User: The target is a variant SH3 domain-containing protein from Bacillales, possibly a single domain of it: MKQYKVIHPHKSNYPDPIVLAKGDIVHYGEEDTEFPNWIFCESIKSKKRGWVPKQILSTPNEELIAKVKEDYAAYELNVTPGMIVLKEFELNEWSLVHTTEGEKGWVPNKVITPLKQ

The starting minibinder is: RRLSRRQRRRAAEIFLEFLDRFRDDDEAYSDVAGLAYDLYDGVLRGGVDGLRAAKAALESDPESAAILAKYSREFDRLIELLEAVASSSDSDQ

Backbone model:
């Protein structure tokens, strides 16, 4: 995993966000207007809601029901400038990162920058 | 082959009621939800033929087939209900 430095603060607004396993079923909601390809979903089972990458959802039917293709958790990482994080991958202008102490979550790409070398 | 709006609504209700029966059993829910969706999606896309094709596809995968067998009573009932919806007249006014 590549190292990145946090250059802007980010705080989560979702204390109990949606968590999904492959095969879970969701209500397929609106697409985010600021970050394309993030869909606001509600888990049929848990009733928890959150932004889900469009890529891990089946095409919704006319009843706005879709199947989840991959395990996913909508946890965002609280970060402050100067922190070092490890990027696992990026998707739709966000990155899934973790601290060196193992805390994991999503941050906007704009709040991190690659460390030199 | 294409379901009417009334038939699609009933299929969704049947599917969601199936899922609700497993709400309090996380392991069972994890096993059945995706497979039940495949059957539901099959009937939406192809009526009775789509449902039968979806069932056959699940039976061809060893892991899915084991789950179908483990919950055979529940899945047989789901399939019966979905088939009945797809076979019904959509002129039930």
């Amino acid at each position: 995993m590549k190292q990145y430095k946090v250059i802007h603060p980010h705080k989560s607004n979702y204390p109990d966000p949606i968590v999904l396993a492959k095969g879970d079923i969701v209500h397929y909601g609106e697409e985010d207007t600021e970050f394309p390809n993030w869909i606001f979903c509600e888990s049929i089972k848990s009733k928890k809601r959150g932004w889900v990458p469009k890529q891990i959802l089946s095409t919704p039917n006319e009843e706005l029901i879709a199947k989840v293709k991959e395990d996913y958790a909508a946890y965002e990482l609280n970060v402050t400038p100067g922190m070092i994080v490890l990027k696992e991958f990026e998707l739709n202008e966000w990155s899934l990162v973790h601290t060196t102490e193992g805390e994991k979550g999503w941050v906007p790409n704009k709040v991190i920058t690659p460390l030199k070398q | 082959r294409r379901l009417s709006r009334r038939q699609r609504r009933r299929a969704a209700e049947i599917f969601l009621e199936f899922l609700d029966r497993f709400r309090d059993d996380d392991e069972a829910y994890s096993d059945v939800a995706g497979l039940a969706y495949d059957l539901y999606d099959g009937v939406l896309r192809g009526g009775v033929d789509g449902l039968r094709a979806a069932k056959a596809a699940l039976e061809s995968d060893p892991e899915s087939a084991a789950i179908l067998a483990k919950y055979s009573r529940e899945f047989d009932r789901l399939i019966e209900l979905l088939e009945a919806v797809a076979s019904s007249s959509d002129s039930d006014q």

Where do they meet?

Reply: Binder helices 1 and 2 cover a hydrophobic patch formed by target I25, I44 and I65, edged by charged K45, E62 and K67. Structures and outcomes here are all computed, with nothing measured in a lab. Each step makes replacements in the parent, the best binder so far.

User: Good or bad for binding: Y29→K, A33→V and Y37→F?

Reply: Very bad, by prediction. In the parent's helix 2, Y29 rests against target K45, A33 grazes target G23 and I25, and Y37 covers target I25, I65, A66 and K67. The variant cannot be placed reliably, so the cause is unclear.

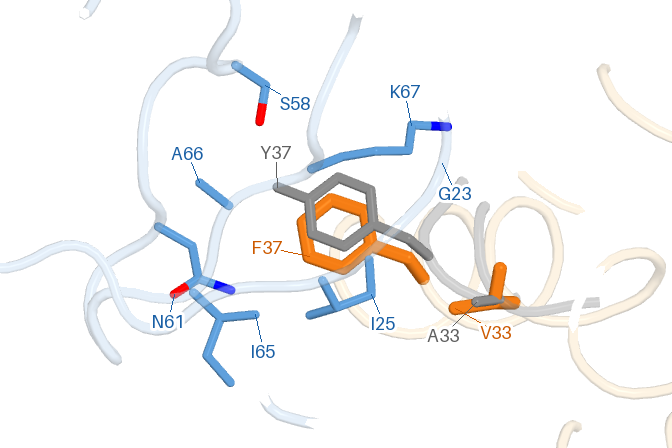
Y37→F and A33→V near target G23, I25 and I65, with old side chains gray, new ones orange and target residues blue. These views use one predicted model apiece and draw its polar contacts as dashes; a bond that most other predictions lack is treated as absent in the text.

User: With D38→E and Y40→T, does the binder hold on as well as before?

Reply: No, its predicted hold is far weaker, with no dependable pose. The parent's D38 pairs with target K67, while Y40 hydrogen-bonds to target N61 and touches I65. Threonine may fall short of both.

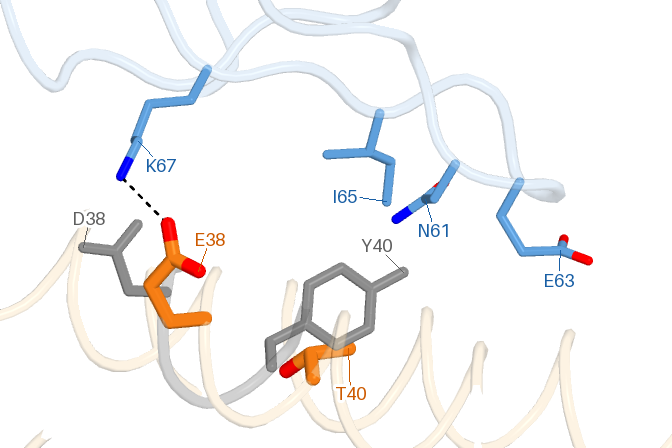
Y40→T and D38→E beside target N61, I65 and K67.

User: What would you expect F15→V, Y37→W and D38→E to do to binding?

Reply: Probably weaken it greatly. Binder F15 and Y37 both lie against target I25, so shrinking one and enlarging the other may spoil the fit. The new contacts are too uncertain to confirm that.

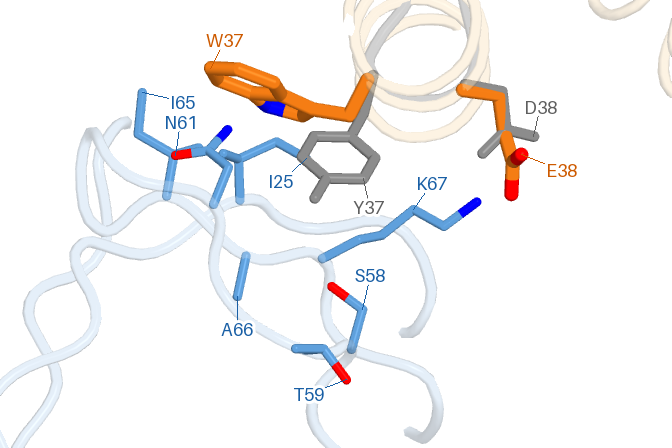
Y37→W and D38→E overlaid on the parent's pose, near target I25, I65 and K67.

User: Is R8→L with L19→Q an upgrade?

Reply: No, a predicted downgrade. In helix 1, leucine gives up R8's salt bridge to target E62. Polar Q19 loses the packing against target I25 and only skims I44. Binder L16 also parts from target I44, and binder Y37 from target S58.

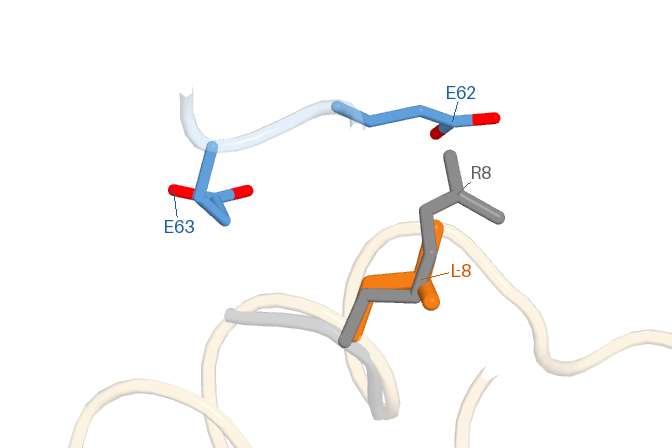
R8→L beside target E62 and E63.

User: Are E27→P and Y37→F good or bad for binding?

Reply: Good, as modelled, and this becomes the parent. F37 keeps the ring's packing but drops the hydrogen bond to target S58. Loop position 27 makes no lasting contact either way, though proline may stiffen it. Binder S30 gains a hydrogen bond to target D24, while binder D26 loses its salt bridge to target K45. Neither replacement can be credited alone.

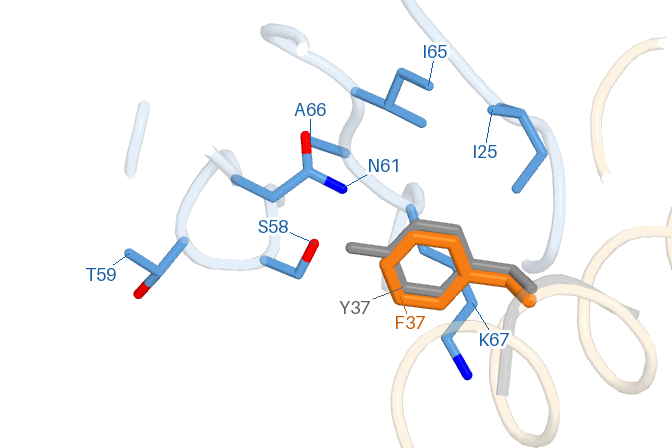
Y37→F among target I25, S58, I65 and K67.

User: Does the variant with A12→I, D24→E and S30→E hold on as well?

Reply: No, it is predicted to hold far less well. I12 adds contact with target I65, and E24 stays against target K45, but E30 loses the hydrogen bond to target D24, whose charge may repel it. Binder L16 and Y40 also leave target I65, and binder L19 leaves target I25.

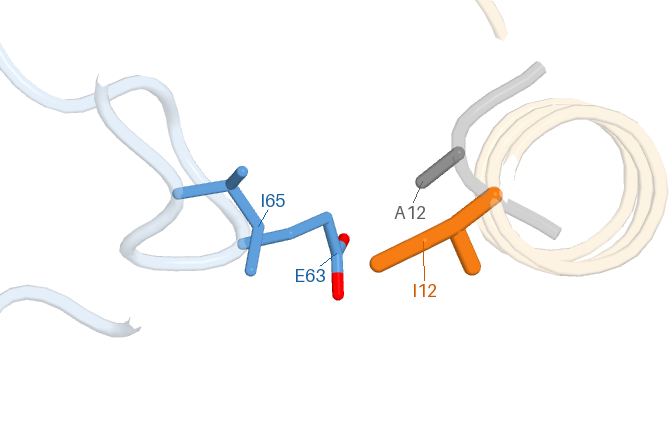
A12→I beside target E63 and I65.

User: What should G34→Q and F37→I do to binding strength?

Reply: Probably reduce it sharply; no trustworthy pose emerges. The parent's G34 hydrogen-bonds to target G23, backbone to backbone, an approach that may leave no room for a side chain. Isoleucine also removes the broad ring at 37.

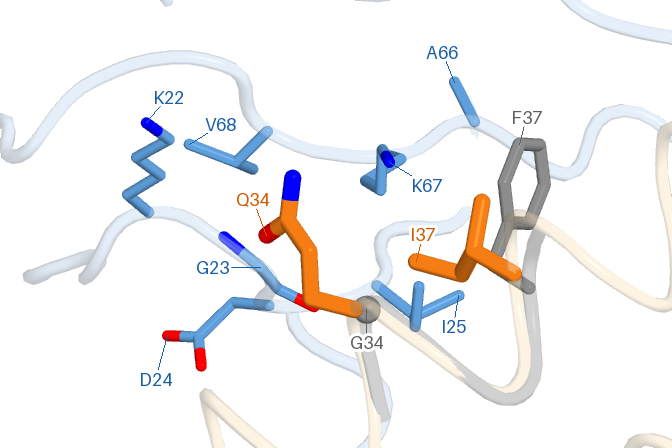
F37→I and G34→Q overlaid on the parent's pose, near target G23, I25 and K67.

User: Would R8→Y with S30→P be an upgrade?

Reply: No, a large computed downgrade. Y8 only brushes target E62, formerly a salt-bridge partner. P30 trades the hydrogen bond to target D24 for packing against A21 and G23, and may distort helix 2, where binder Y40 loses touch with target I65.

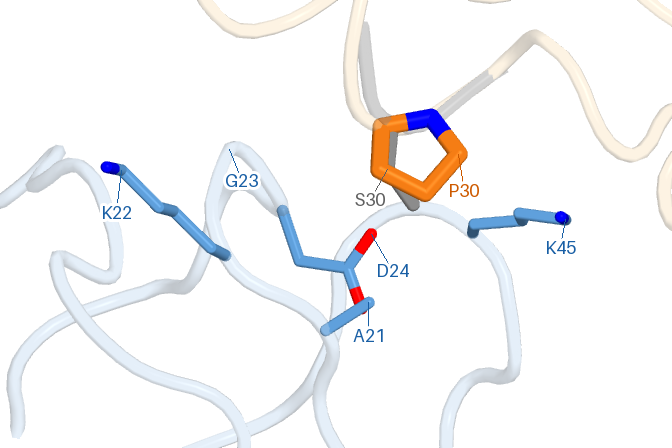
S30→P near target A21, G23 and D24.

User: Good or bad: F15→A and F37→L?

Reply: Very bad for predicted binding, leaving the binder's position unresolved. Both rings lie against target I25 in the parent, and smaller side chains probably leave that patch poorly covered.

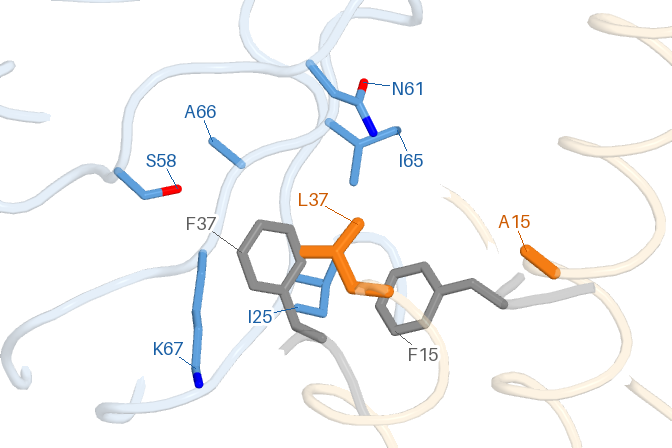
F37→L and F15→A around target I25 and I65.

User: Does the binder keep its grip with A12→D, L19→W and G34→Q?

Reply: No, the expected grip is far weaker, and the new contacts are uncertain. Aspartate puts a negative charge where A12 meets target E63, tryptophan adds bulk where L19 meets target I25, and glutamine may crowd target G23. Any could contribute.

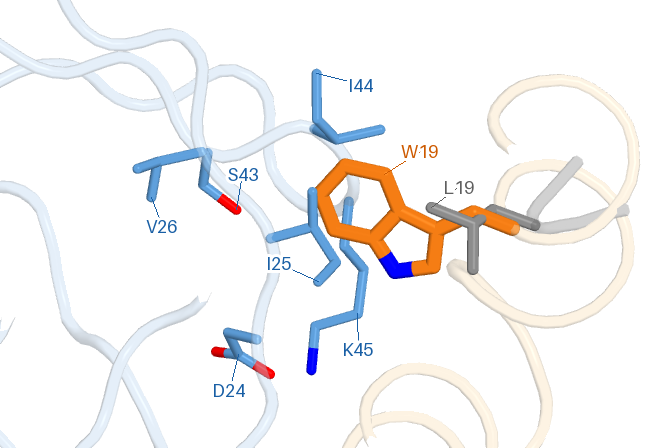
L19→W overlaid on the parent's pose, near target I25, I44 and K45.

User: What effect, if any, do you expect from F22→I, D41→E and L81→R?

Reply: Stronger binding is predicted, and all three carry forward into the new parent. These positions, in a loop, helix 2 and helix 5, make no persistent target contact before or after. Elsewhere, binder L19 gains packing against target I44, and binder S30 against target G23. The benefit may be indirect, and the contacts do not reveal its source.

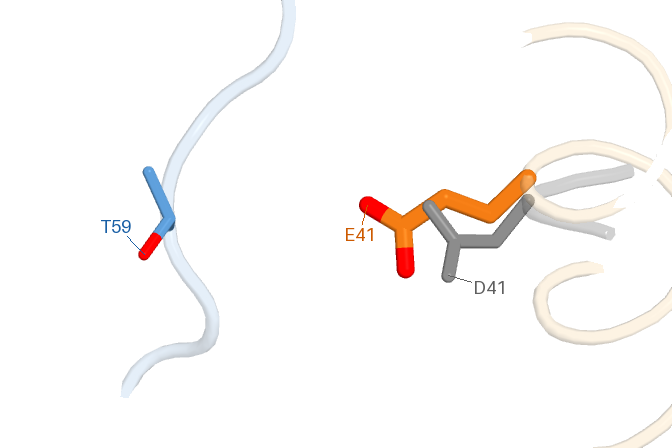
D41→E with target T59.

User: Is L16→D with S30→E an upgrade?

Reply: No, a steep predicted downgrade, without a credible pose. Binder L16 sits against target I44 and I65, where burying a charge is probably costly. Glutamate again replaces the small serine that bonds to acidic target D24.

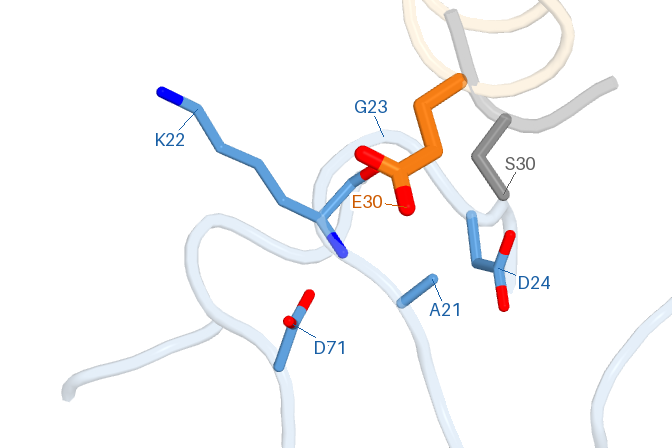
S30→E near target A21, G23 and D24.

User: Are L16→E, Y29→M and G34→Y good or bad for binding?

Reply: Very bad, as computed, and no clear arrangement emerges. Plausible causes are charge facing target I44 and I65, loss of the ring against target K45, and bulk at the backbone contact with target G23.

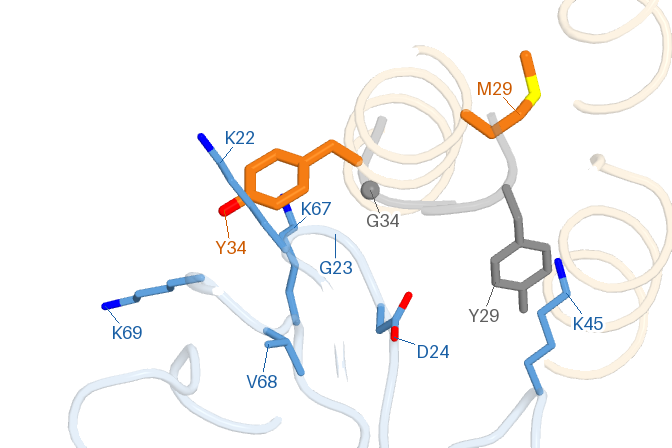
G34→Y and Y29→M near target G23, D24 and K45.

User: With L16→A, G34→S and F37→E, does it hold on as well?

Reply: No, the modelled hold is far poorer and the placement unreliable. The parent's L16 and F37 both cover target I65, so much hydrophobic packing probably disappears. Even serine may be too large beside target G23.

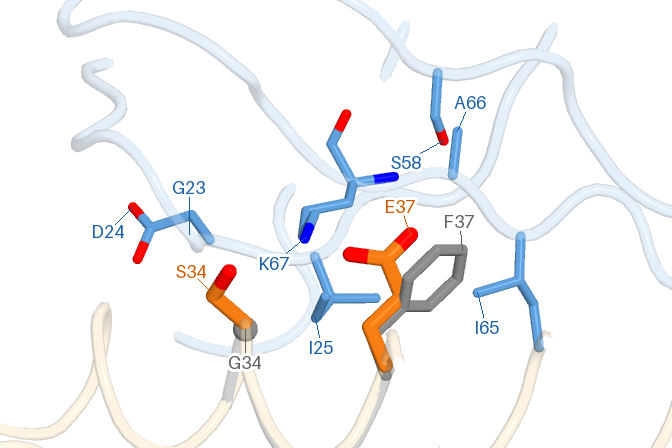
F37→E and G34→S overlaid on the parent's pose, near target G23, I25 and I65.

User: What would you expect R21→Q, I22→V and F37→Y to do to binding?

Reply: Probably nothing much, so the parent stays. Positions 21 and 22 have no stable target contact in either design. Y37 keeps the ring's packing and adds hydrogen bonds to target S58 and the I65 backbone. This suggests that the ring matters more than its hydroxyl.

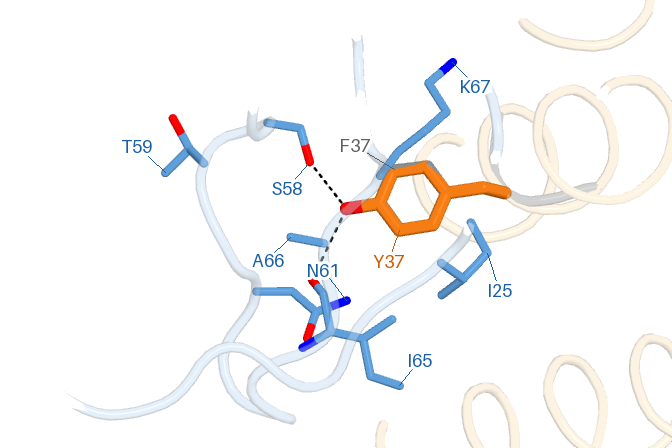
F37→Y among target I25, S58 and I65.

User: Do R8→A, P62→S and S64→N make an upgrade?

Reply: No, more of a predicted sidegrade, and the parent is kept. Binder positions 62 and 64, in helix 4, engage no target residue consistently. A8 loses the salt bridge to target E62, and binder L19 slips off target I44, so that bridge appears dispensable here.

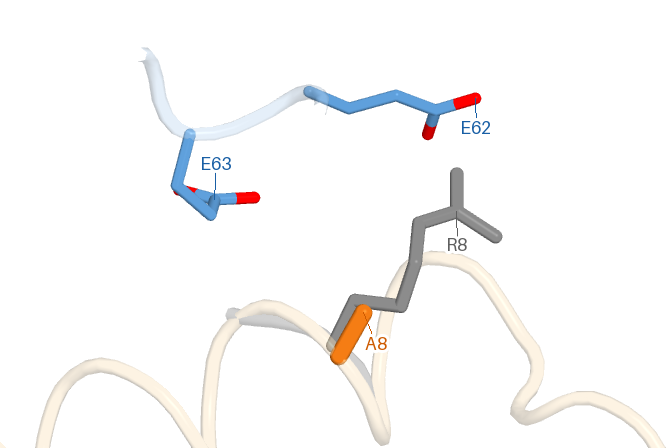
R8→A beside target E62 and E63.

User: Good or bad for binding: R2→N, F15→L and Y29→Q?

Reply: Bad, by prediction. N2 loses a salt bridge to target E62, L15 leaves target I25 and merely grazes I65, and Q29 hardly reaches target K45. Binder L19 and I22 gain backbone hydrogen bonds with target K45, but binder L16, D24 and S30 each lose packing, which may outweigh them.

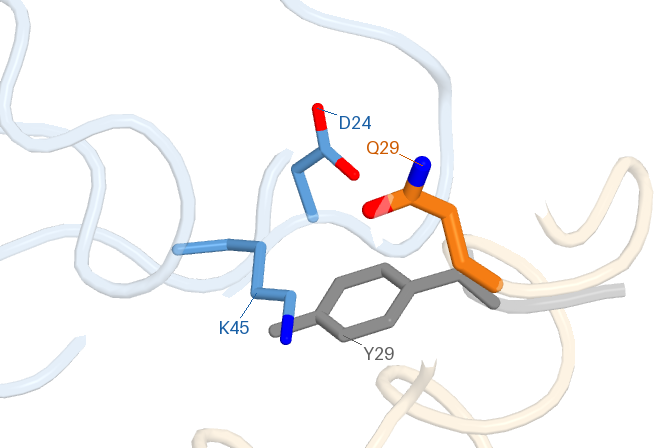
Y29→Q near target D24 and K45.

User: Which design is best overall?

Reply: The one carrying F22→I, E27→P, Y37→F, D41→E and L81→R. Its interface is confidently modelled, and it is predicted to bind far better than the start: RRLSRRQRRRAAEIFLEFLDRIRDDDPAYSDVAGLAFDLYEGVLRGGVDGLRAAKAALESDPESAAILAKYSREFDRLIERLEAVASSSDSDQ

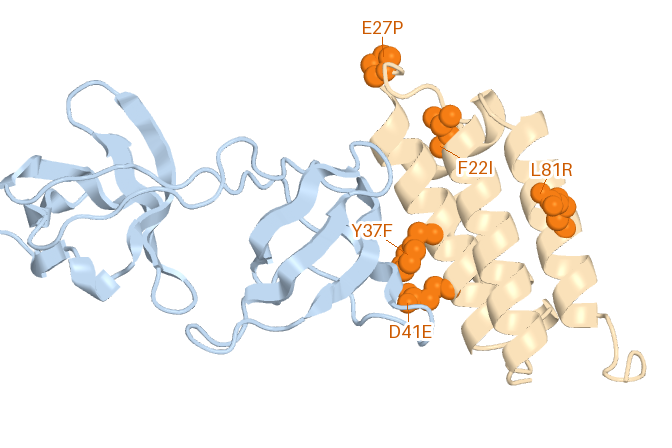
The final complex, with the target pale blue, the binder pale orange and side chains that differ from the start as orange spheres.

User: What does this target want from a binder?

Reply: The predictions favor hydrophobic cover for target I25, I44 and I65, supplied by binder F15, L16, L19 and either phenylalanine or tyrosine at 37. They also favor glycine at binder 34, against target G23, and a small hydrogen-bonding serine at 30, beside target D24.

Around that core, the better designs keep binder Y29 against target K45, binder D38 paired with target K67, and binder Y40 against target N61 and I65. Binder R8 seems more negotiable, and replacements outside the interface can help.

The predictions argue against acidic side chains at binder 16 or 30, added bulk at 34, and loss of the rings at 15 or 37. Because every step combines replacements, these preferences for single positions remain inferences.